The starting design is a 63-residue minibinder that rests its first two helices against the CBM20 domain of chloroplastic phosphoglucan, water dikinase from Arabidopsis thaliana.

Target: KKDGSGTKVRLNVRLDHQVNFGDHVAMFGSAKEIGSWKKKSPLNWSENGWVCELELDGGQVLEYKFVIVKNDGSLSWESGDNRVLKVPNSGNFSVVCHWDA

Starting design: SKKALRAMNRRRMMRLMKEAQKAYPDSKRLYGLFGNVAVALNYTPEEFDEKFAEAEDAFKALQ

A model of the two together, with the target as the first chain:
């Protein structure tokens, strides 16, 4: 019964970046689906890099940043400003990201 | 306990990963599979055995 927030967008995120054996990549960001800046949301490695699929409310502005979680528990943050994406109102979309770019 | 299980699983992962890295240091497939084992170890412990088995099977297939 909800209004425009009932329109979901499927967003496929890919980070084309290699890390060391045993390390992994996570993201922080504004959307509730990735923890609302409160906790890491992990990505999984696929043939093309670190990926995740998000189902987001359309039309929002997504702020996010990638972090490498090292085997010893330490974090290596992407440098620079947070990434910003205007999520389309509907549909299935992809973004391809590169570390520090 | 969950803490003890995680510590055991981390040791299992590290042992196999070191062998795989030594044997096939340039294998992007093994690199990615062990990355996914690490994700399971840290975020979804109920998936660990499945992800570990996938990495182990891929390593054995290269032997």
């Amino acid at each position: 019964k909800k209004d425009g927030s009932g329109t979901k967008v499927r967003l496929n995120v890919r980070l084309d970046h290699q890390v060391n054996f045993g390390d992994h990549v996570a993201m922080f960001g504004s959307a509730k689906e990735i923890g609302s800046w409160k906790k890491k949301s992990p990505l999984n490695w696929s043939e093309n890099g670190w990926v995740c699929e998000l189902e987001l409310d359309g039309g929002q502005v997504l702020e996010y940043k990638f972090v490498i979680v090292k085997n010893d528990g330490s974090l290596s943050w992407e440098s620079g400003d947070n990434r910003v994406l205007k999520v389309p109102n509907s549909g299935n979309f992809s973004v391809v990201c590169h570390w520090d770019a | 306990s969950k803490k003890a299980l995680r510590a055991m699983n981390r040791r299992r992962m590290m042992r196999l990963m070191k062998e795989a890295q030594k044997a096939y240091p340039d294998s992007k497939r093994l690199y990615g599979l062990f990355g996914n084992v690490a994700v399971a170890l840290n975020y979804t412990p109920e998936e660990f055995d499945e992800k570990f088995a996938e990495a182990e099977d891929a390593f054995k297939a290269l032997q």

The binder's Met17, Gln21, Tyr31 and Phe34 gather around Phe21, on a target loop. Further along helix 2, Asn36 hydrogen-bonds to target Asn44 and the Trp45 backbone, while the binder's Val39 and Tyr43 cover target His24 and Pro42, the tyrosine also hydrogen-bonding to the histidine. From helix 1, Arg10 and Met14 reach target Asn71. Nothing here is measured: the structures and effects on binding are a prediction model's guesses, presumably sensible ones. Each round edits the best design so far, the template.

Round 1 makes Glu19→Lys/Lys28→Val/Thr44→Phe and comes out ahead in the prediction. Val28 settles against target Trp45, which the lysine only grazed, and Phe44, in the loop after helix 2, finds target Pro42. Position 19 stays out of the interface. The added nonpolar contact is a plausible cause, though no edit is isolated, and all three enter the template.

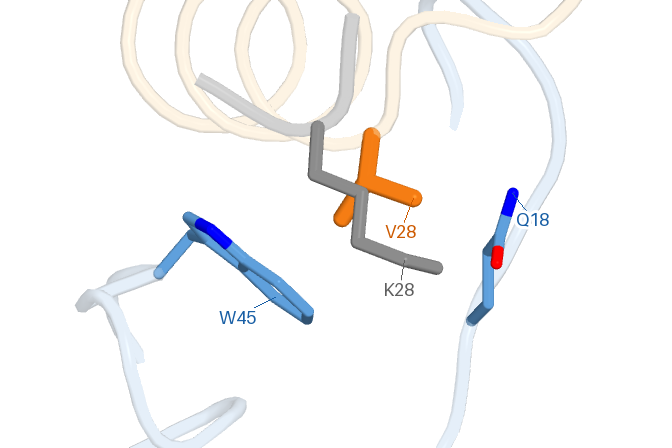
Lys28→Val beside target Gln18 and Trp45, with the old side chain gray, the new one orange and target residues blue. Throughout, dashed lines are the polar contacts of just the one model drawn; the text counts only contacts that most of the models share.

Round 2, Gly35→Arg/Asn42→Tyr/Tyr43→Val, falls far behind, and the binder cannot be placed reliably. Arginine may not fit where Gly35 lies close to target Asp23, His24 and Trp50, and valine cannot supply the tyrosine's hydrogen bond to His24.

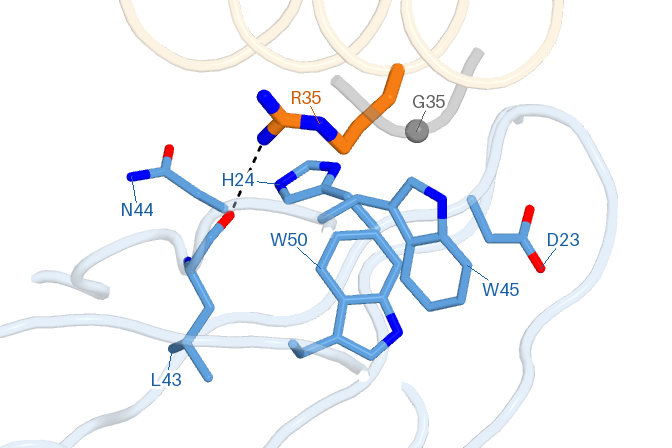
Gly35→Arg among target Asp23, His24, Trp45 and Trp50.

In round 3, Met14→Lys/Asn42→Asp also lands far behind. Neither new side chain holds the target, and target Asn71 loses both the methionine's packing and its hydrogen bonds from binder Arg10. Another positive charge one turn from that arginine may unsettle this edge, but the aspartate could equally be responsible.

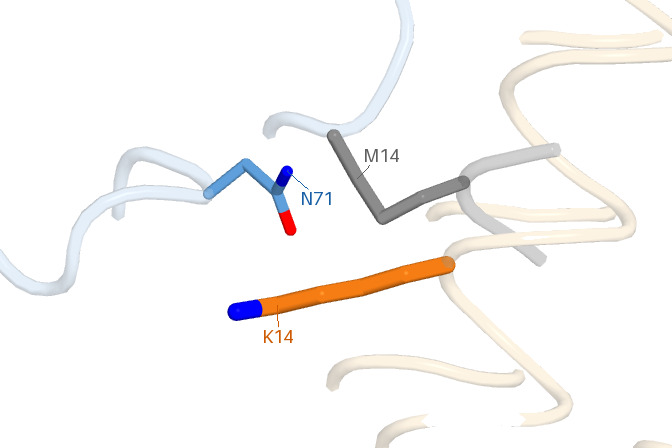
Met14→Lys beside target Asn71.

Round 4 tries Arg10→Gln and draws level with the template, which stays. Glutamine gives up both hydrogen bonds to target Asn71, so they seem to be worth little, as is common for exposed polar contacts that compete with water. Their loss alone probably does not explain round 3.

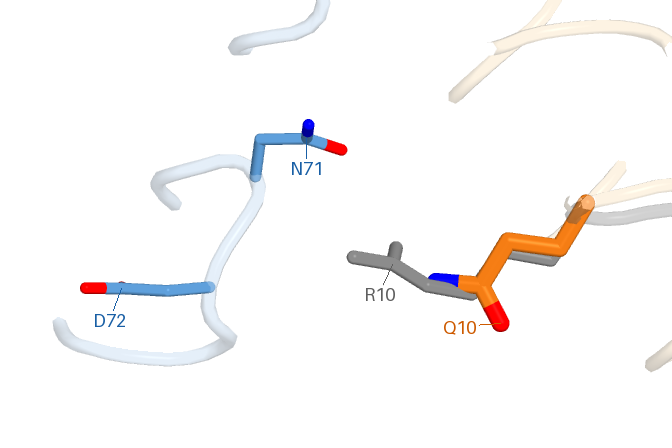
Arg10→Gln near target Asn71 and Asp72.

Ser27→Met/Ala38→Thr/Phe44→Trp, in round 5, comes out behind. Met27 loses the serine's faint contact with target Phe21, and Thr38 only brushes the target, as alanine did. Trp44, despite its larger ring, makes less contact with target Pro42 than phenylalanine, which suggests a poorer fit, though the cost cannot be assigned to one edit.

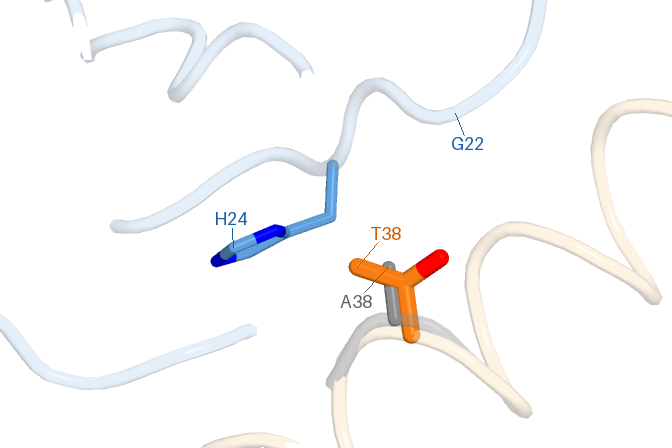
Ala38→Thr beside target Gly22 and His24.

Round 6 makes Phe44→Pro alone, and the prediction puts it far behind. Position 44 lets go of target Pro42, and the binder's neighbouring Tyr43 loses its hold on both His24 and Pro42. Proline removes the aromatic ring and restricts the backbone, which probably pulls the tyrosine out of position too.

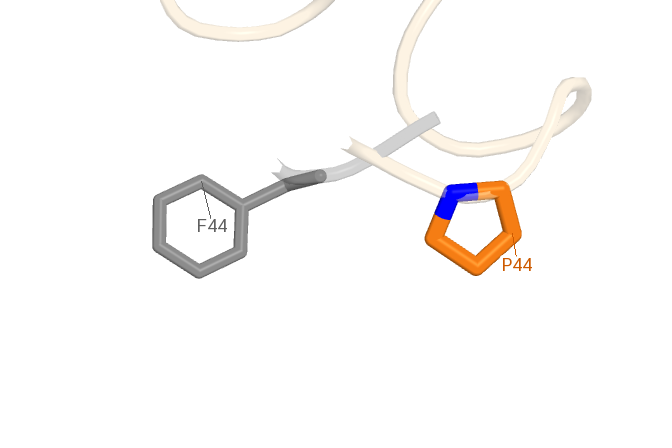
Phe44→Pro, with the old binder laid onto the new pose.

With Met13→Gln/Ser27→Arg/Gly32→Tyr, round 7 finishes about even and is not kept. Tyr32 spreads over target Trp45, Ser46 and Glu47, while the other new residues touch little or nothing. Meanwhile binder Tyr31 leaves target Trp45, and binder Asn36 loses its hydrogen bond to target Asn44, so gains and losses may cancel.

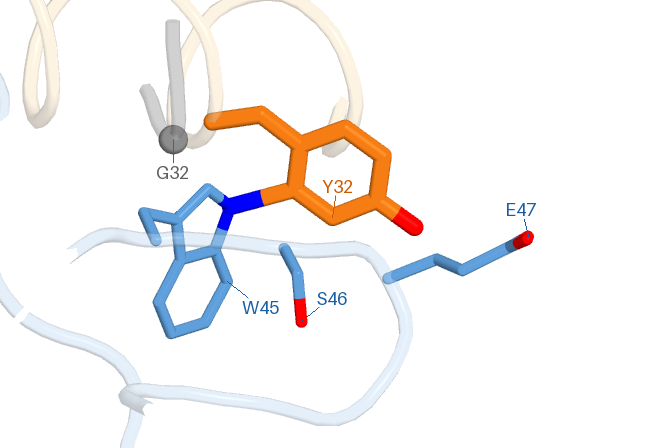
Gly32→Tyr with target Trp45, Ser46 and Glu47.

Round 8, Met17→Asn, trails the template. Methionine lies across target Phe21 and Gly22, which the shorter, polar asparagine hardly reaches. An aromatic ring beside a glycine offers a largely nonpolar surface, and a long, flexible hydrophobic side chain seems to suit it better.

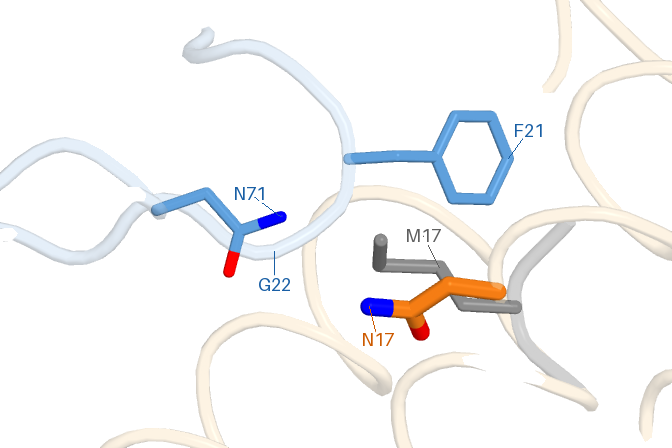
Met17→Asn near target Phe21, Gly22 and Asn71.

Gln21→Glu leaves the prediction essentially unchanged in round 9, and the template stands. Glutamate has nearly the same shape and leans on target Phe21 as glutamine does, so this contact probably depends more on the side chain's carbon stem than on its tip.

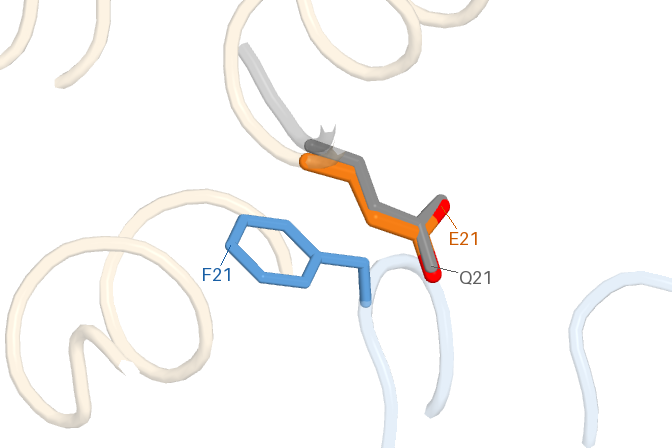
Binder Gln21→Glu beside target Phe21.

Round 10 combines Gln21→Val/Leu30→Phe/Ala38→Thr and ends far behind, with no trustworthy pose to inspect. In the template, Gln21 and Leu30 both touch target Phe21, so shortening one while enlarging the other may spoil the fit around that ring. Thr38, shared with round 5, could also contribute.

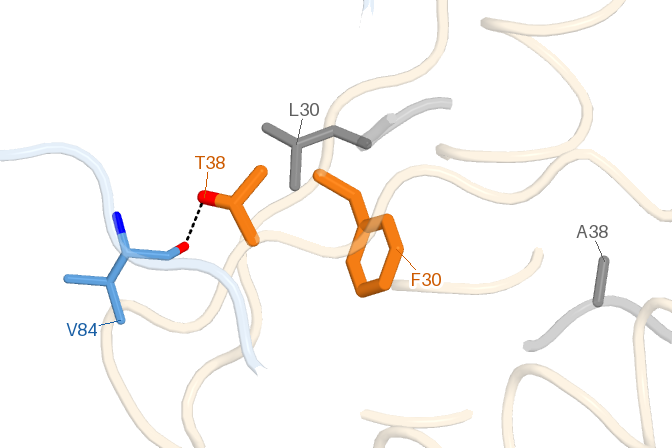
Ala38→Thr and Leu30→Phe with target Val84, the old binder laid onto the new pose.

Round 11, Met17→Leu/Gly32→Tyr/Tyr43→Leu, likewise drops far behind and gives no dependable placement. Tyr32 was tolerated in round 7, which directs suspicion to the other edits. As in round 2, the binder loses the ring and hydroxyl that engage target His24, although Leu17 is not cleared.

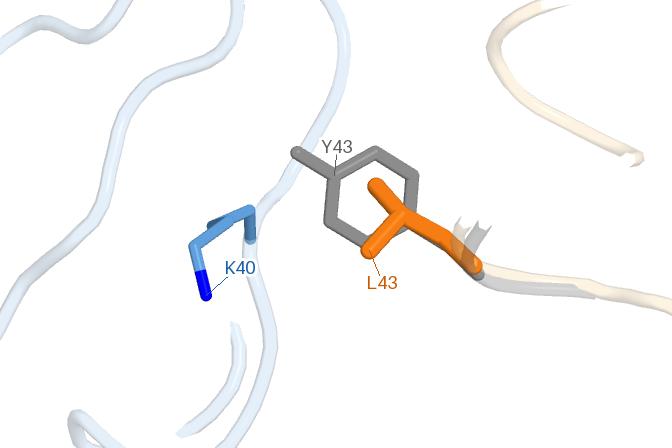
Tyr43→Leu with target Lys40, the old binder laid onto the new pose.

In round 12, Met14→Glu moves ahead and becomes the template. The contacts do not readily explain this: glutamate only grazes target Asn71, and although binder Ala20 and Val28 pick up target Phe21 and Gln18, they did so in round 8 too. Charge may matter, since an acid could ease repulsion in a helix crowded with arginines and lysines. That would also fit the result with Lys14 in round 3.

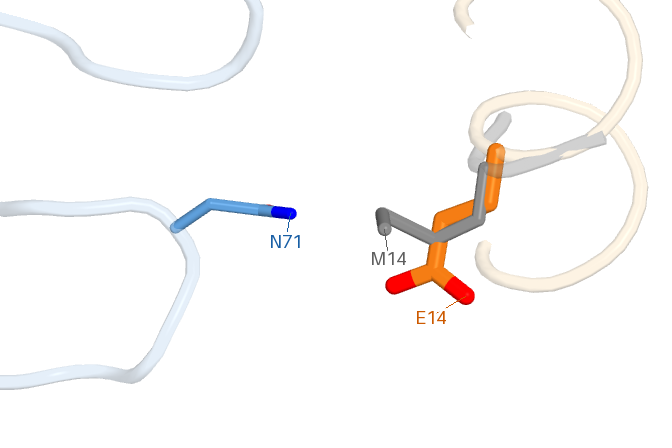
Met14→Glu beside target Asn71.

Round 13 makes Met13→Ile/Tyr31→Lys and comes out far ahead in the prediction. Ile13 has no lasting contact with the target. Lys31 keeps the tyrosine's contact with target Phe21 but releases Gln18 and Asn20. Nearby, binder Arg29 and Leu33 take over from Val28 on target Trp45, and Arg29 forms a salt bridge with target Glu47. Removing the bulky ring may let helix 2 reseat itself, though neither edit is tested alone. Both are carried forward.

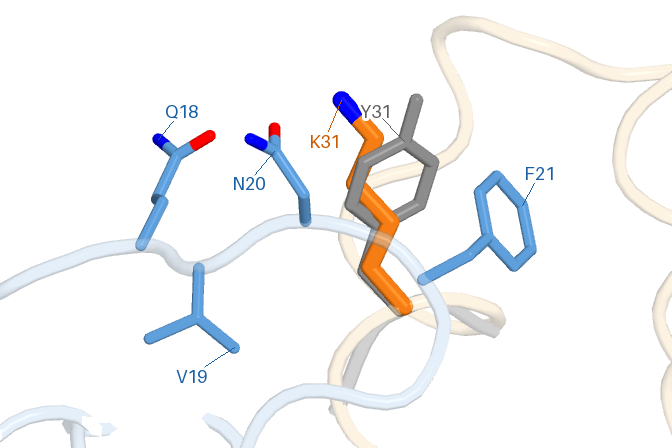
Tyr31→Lys along the target loop from Gln18 to Phe21.

Val39→Met, in round 14, falls behind this new template. Methionine keeps the contacts with target His24 and Pro42 and adds Asn44, while binder Val28 loses target Gln18. Extra reach evidently does not help, and the compact valine may simply let the helix sit better.

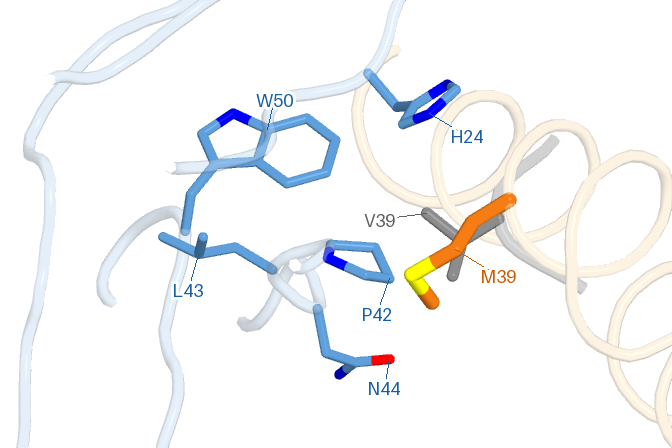
Val39→Met among target His24, Pro42 and Asn44.

Round 15 tries Leu30→Tyr and also comes out behind. Either residue touches target Phe21, but with tyrosine, binder Leu33 leaves target Trp45 as binder Asn36 regains target Asn44. That partly reverses the changes of round 13, hinting that a large ring here nudges the helix back.

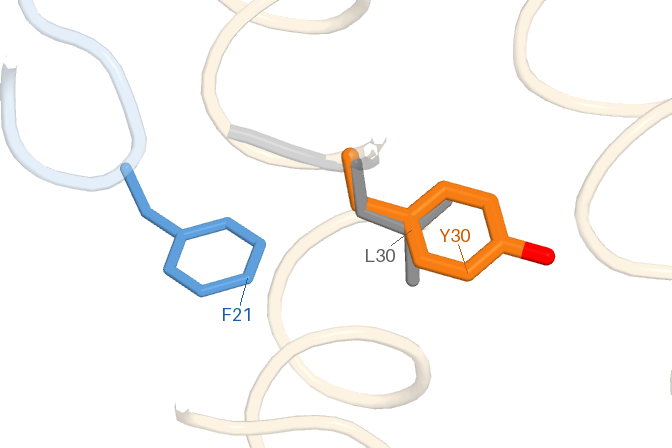
Leu30→Tyr beside target Phe21.

For round 16, Lys31→Ile/Gly32→Trp/Phe34→Val puts the design far behind. Ile31 and Val34 still meet target Phe21, and Trp32 lies on target Trp45, but binder Arg29 loses that residue and binder Met17 slips off target Gly22. The new tryptophan may displace the arginine, and valine probably covers Phe21 less well than phenylalanine. These effects cannot be separated.

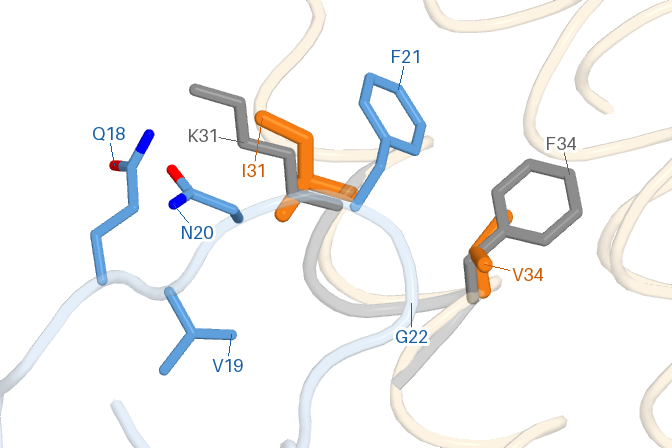
Lys31→Ile and Phe34→Val along the target loop from Gln18 to Gly22.

Round 17, Gly35→Asn/Phe44→Ile, comes out behind. Asn35 hydrogen-bonds to the target backbone at Asn20 and Asp23 and touches Trp50. However, Ile44 misses target Pro42, binder Arg29 and Leu33 leave target Trp45, and the salt bridge breaks. The new bonds apparently do not repay these losses, perhaps because a side chain at 35 props the helix away.

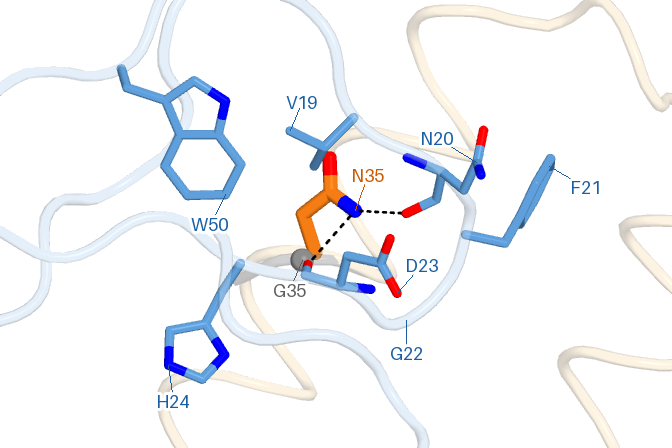
Gly35→Asn with target Asn20, Asp23, His24 and Trp50.

The best design overall is the template from round 13, far ahead of the start in the prediction and with a confidently modelled interface. It carries Met13→Ile/Met14→Glu/Glu19→Lys/Lys28→Val/Tyr31→Lys/Thr44→Phe.

Final design: SKKALRAMNRRRIERLMKKAQKAYPDSVRLKGLFGNVAVALNYFPEEFDEKFAEAEDAFKALQ

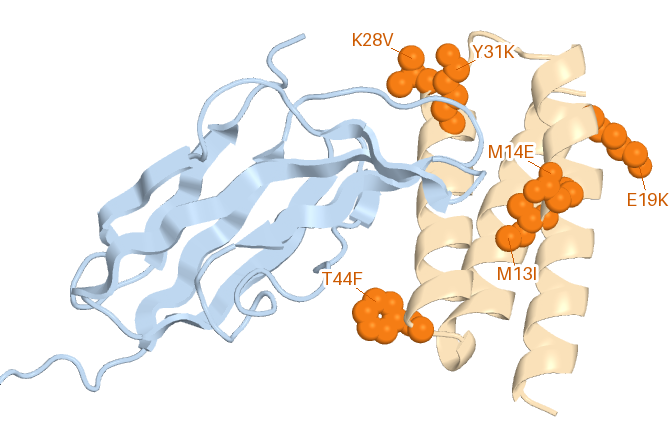
The final complex, with the target pale blue, the binder pale orange and side chains that differ from the start as orange spheres.

The predictions favor a binder that holds three patches of this target together. Around target Phe21, they favor hydrophobic Met17, Leu30 and Phe34, supported by Lys31 and by glutamine or glutamate at binder position 21. At target Trp45, the preferred arrangement has the binder's Arg29 and Leu33 packing against it and Asn36 bonding to its backbone, with the arginine also pairing with target Glu47. Over target His24 and Pro42, it has a compact Val39, a hydrogen-bonding Tyr43 and the ring of Phe44. At the edge, glutamate is favored at binder position 14, where it hydrogen-bonds to target Asn71 in the final model, while the bonds from Arg10 appear dispensable.

Single edits to the binder argue against a short polar residue at 17, tyrosine at 30, methionine at 39 and proline at 44. Combined edits argue, less firmly, against replacing Tyr43, shrinking Phe34 or adding a side chain at Gly35. Throughout, a new contact is not expected to improve binding if it loosens the hold on one of these patches.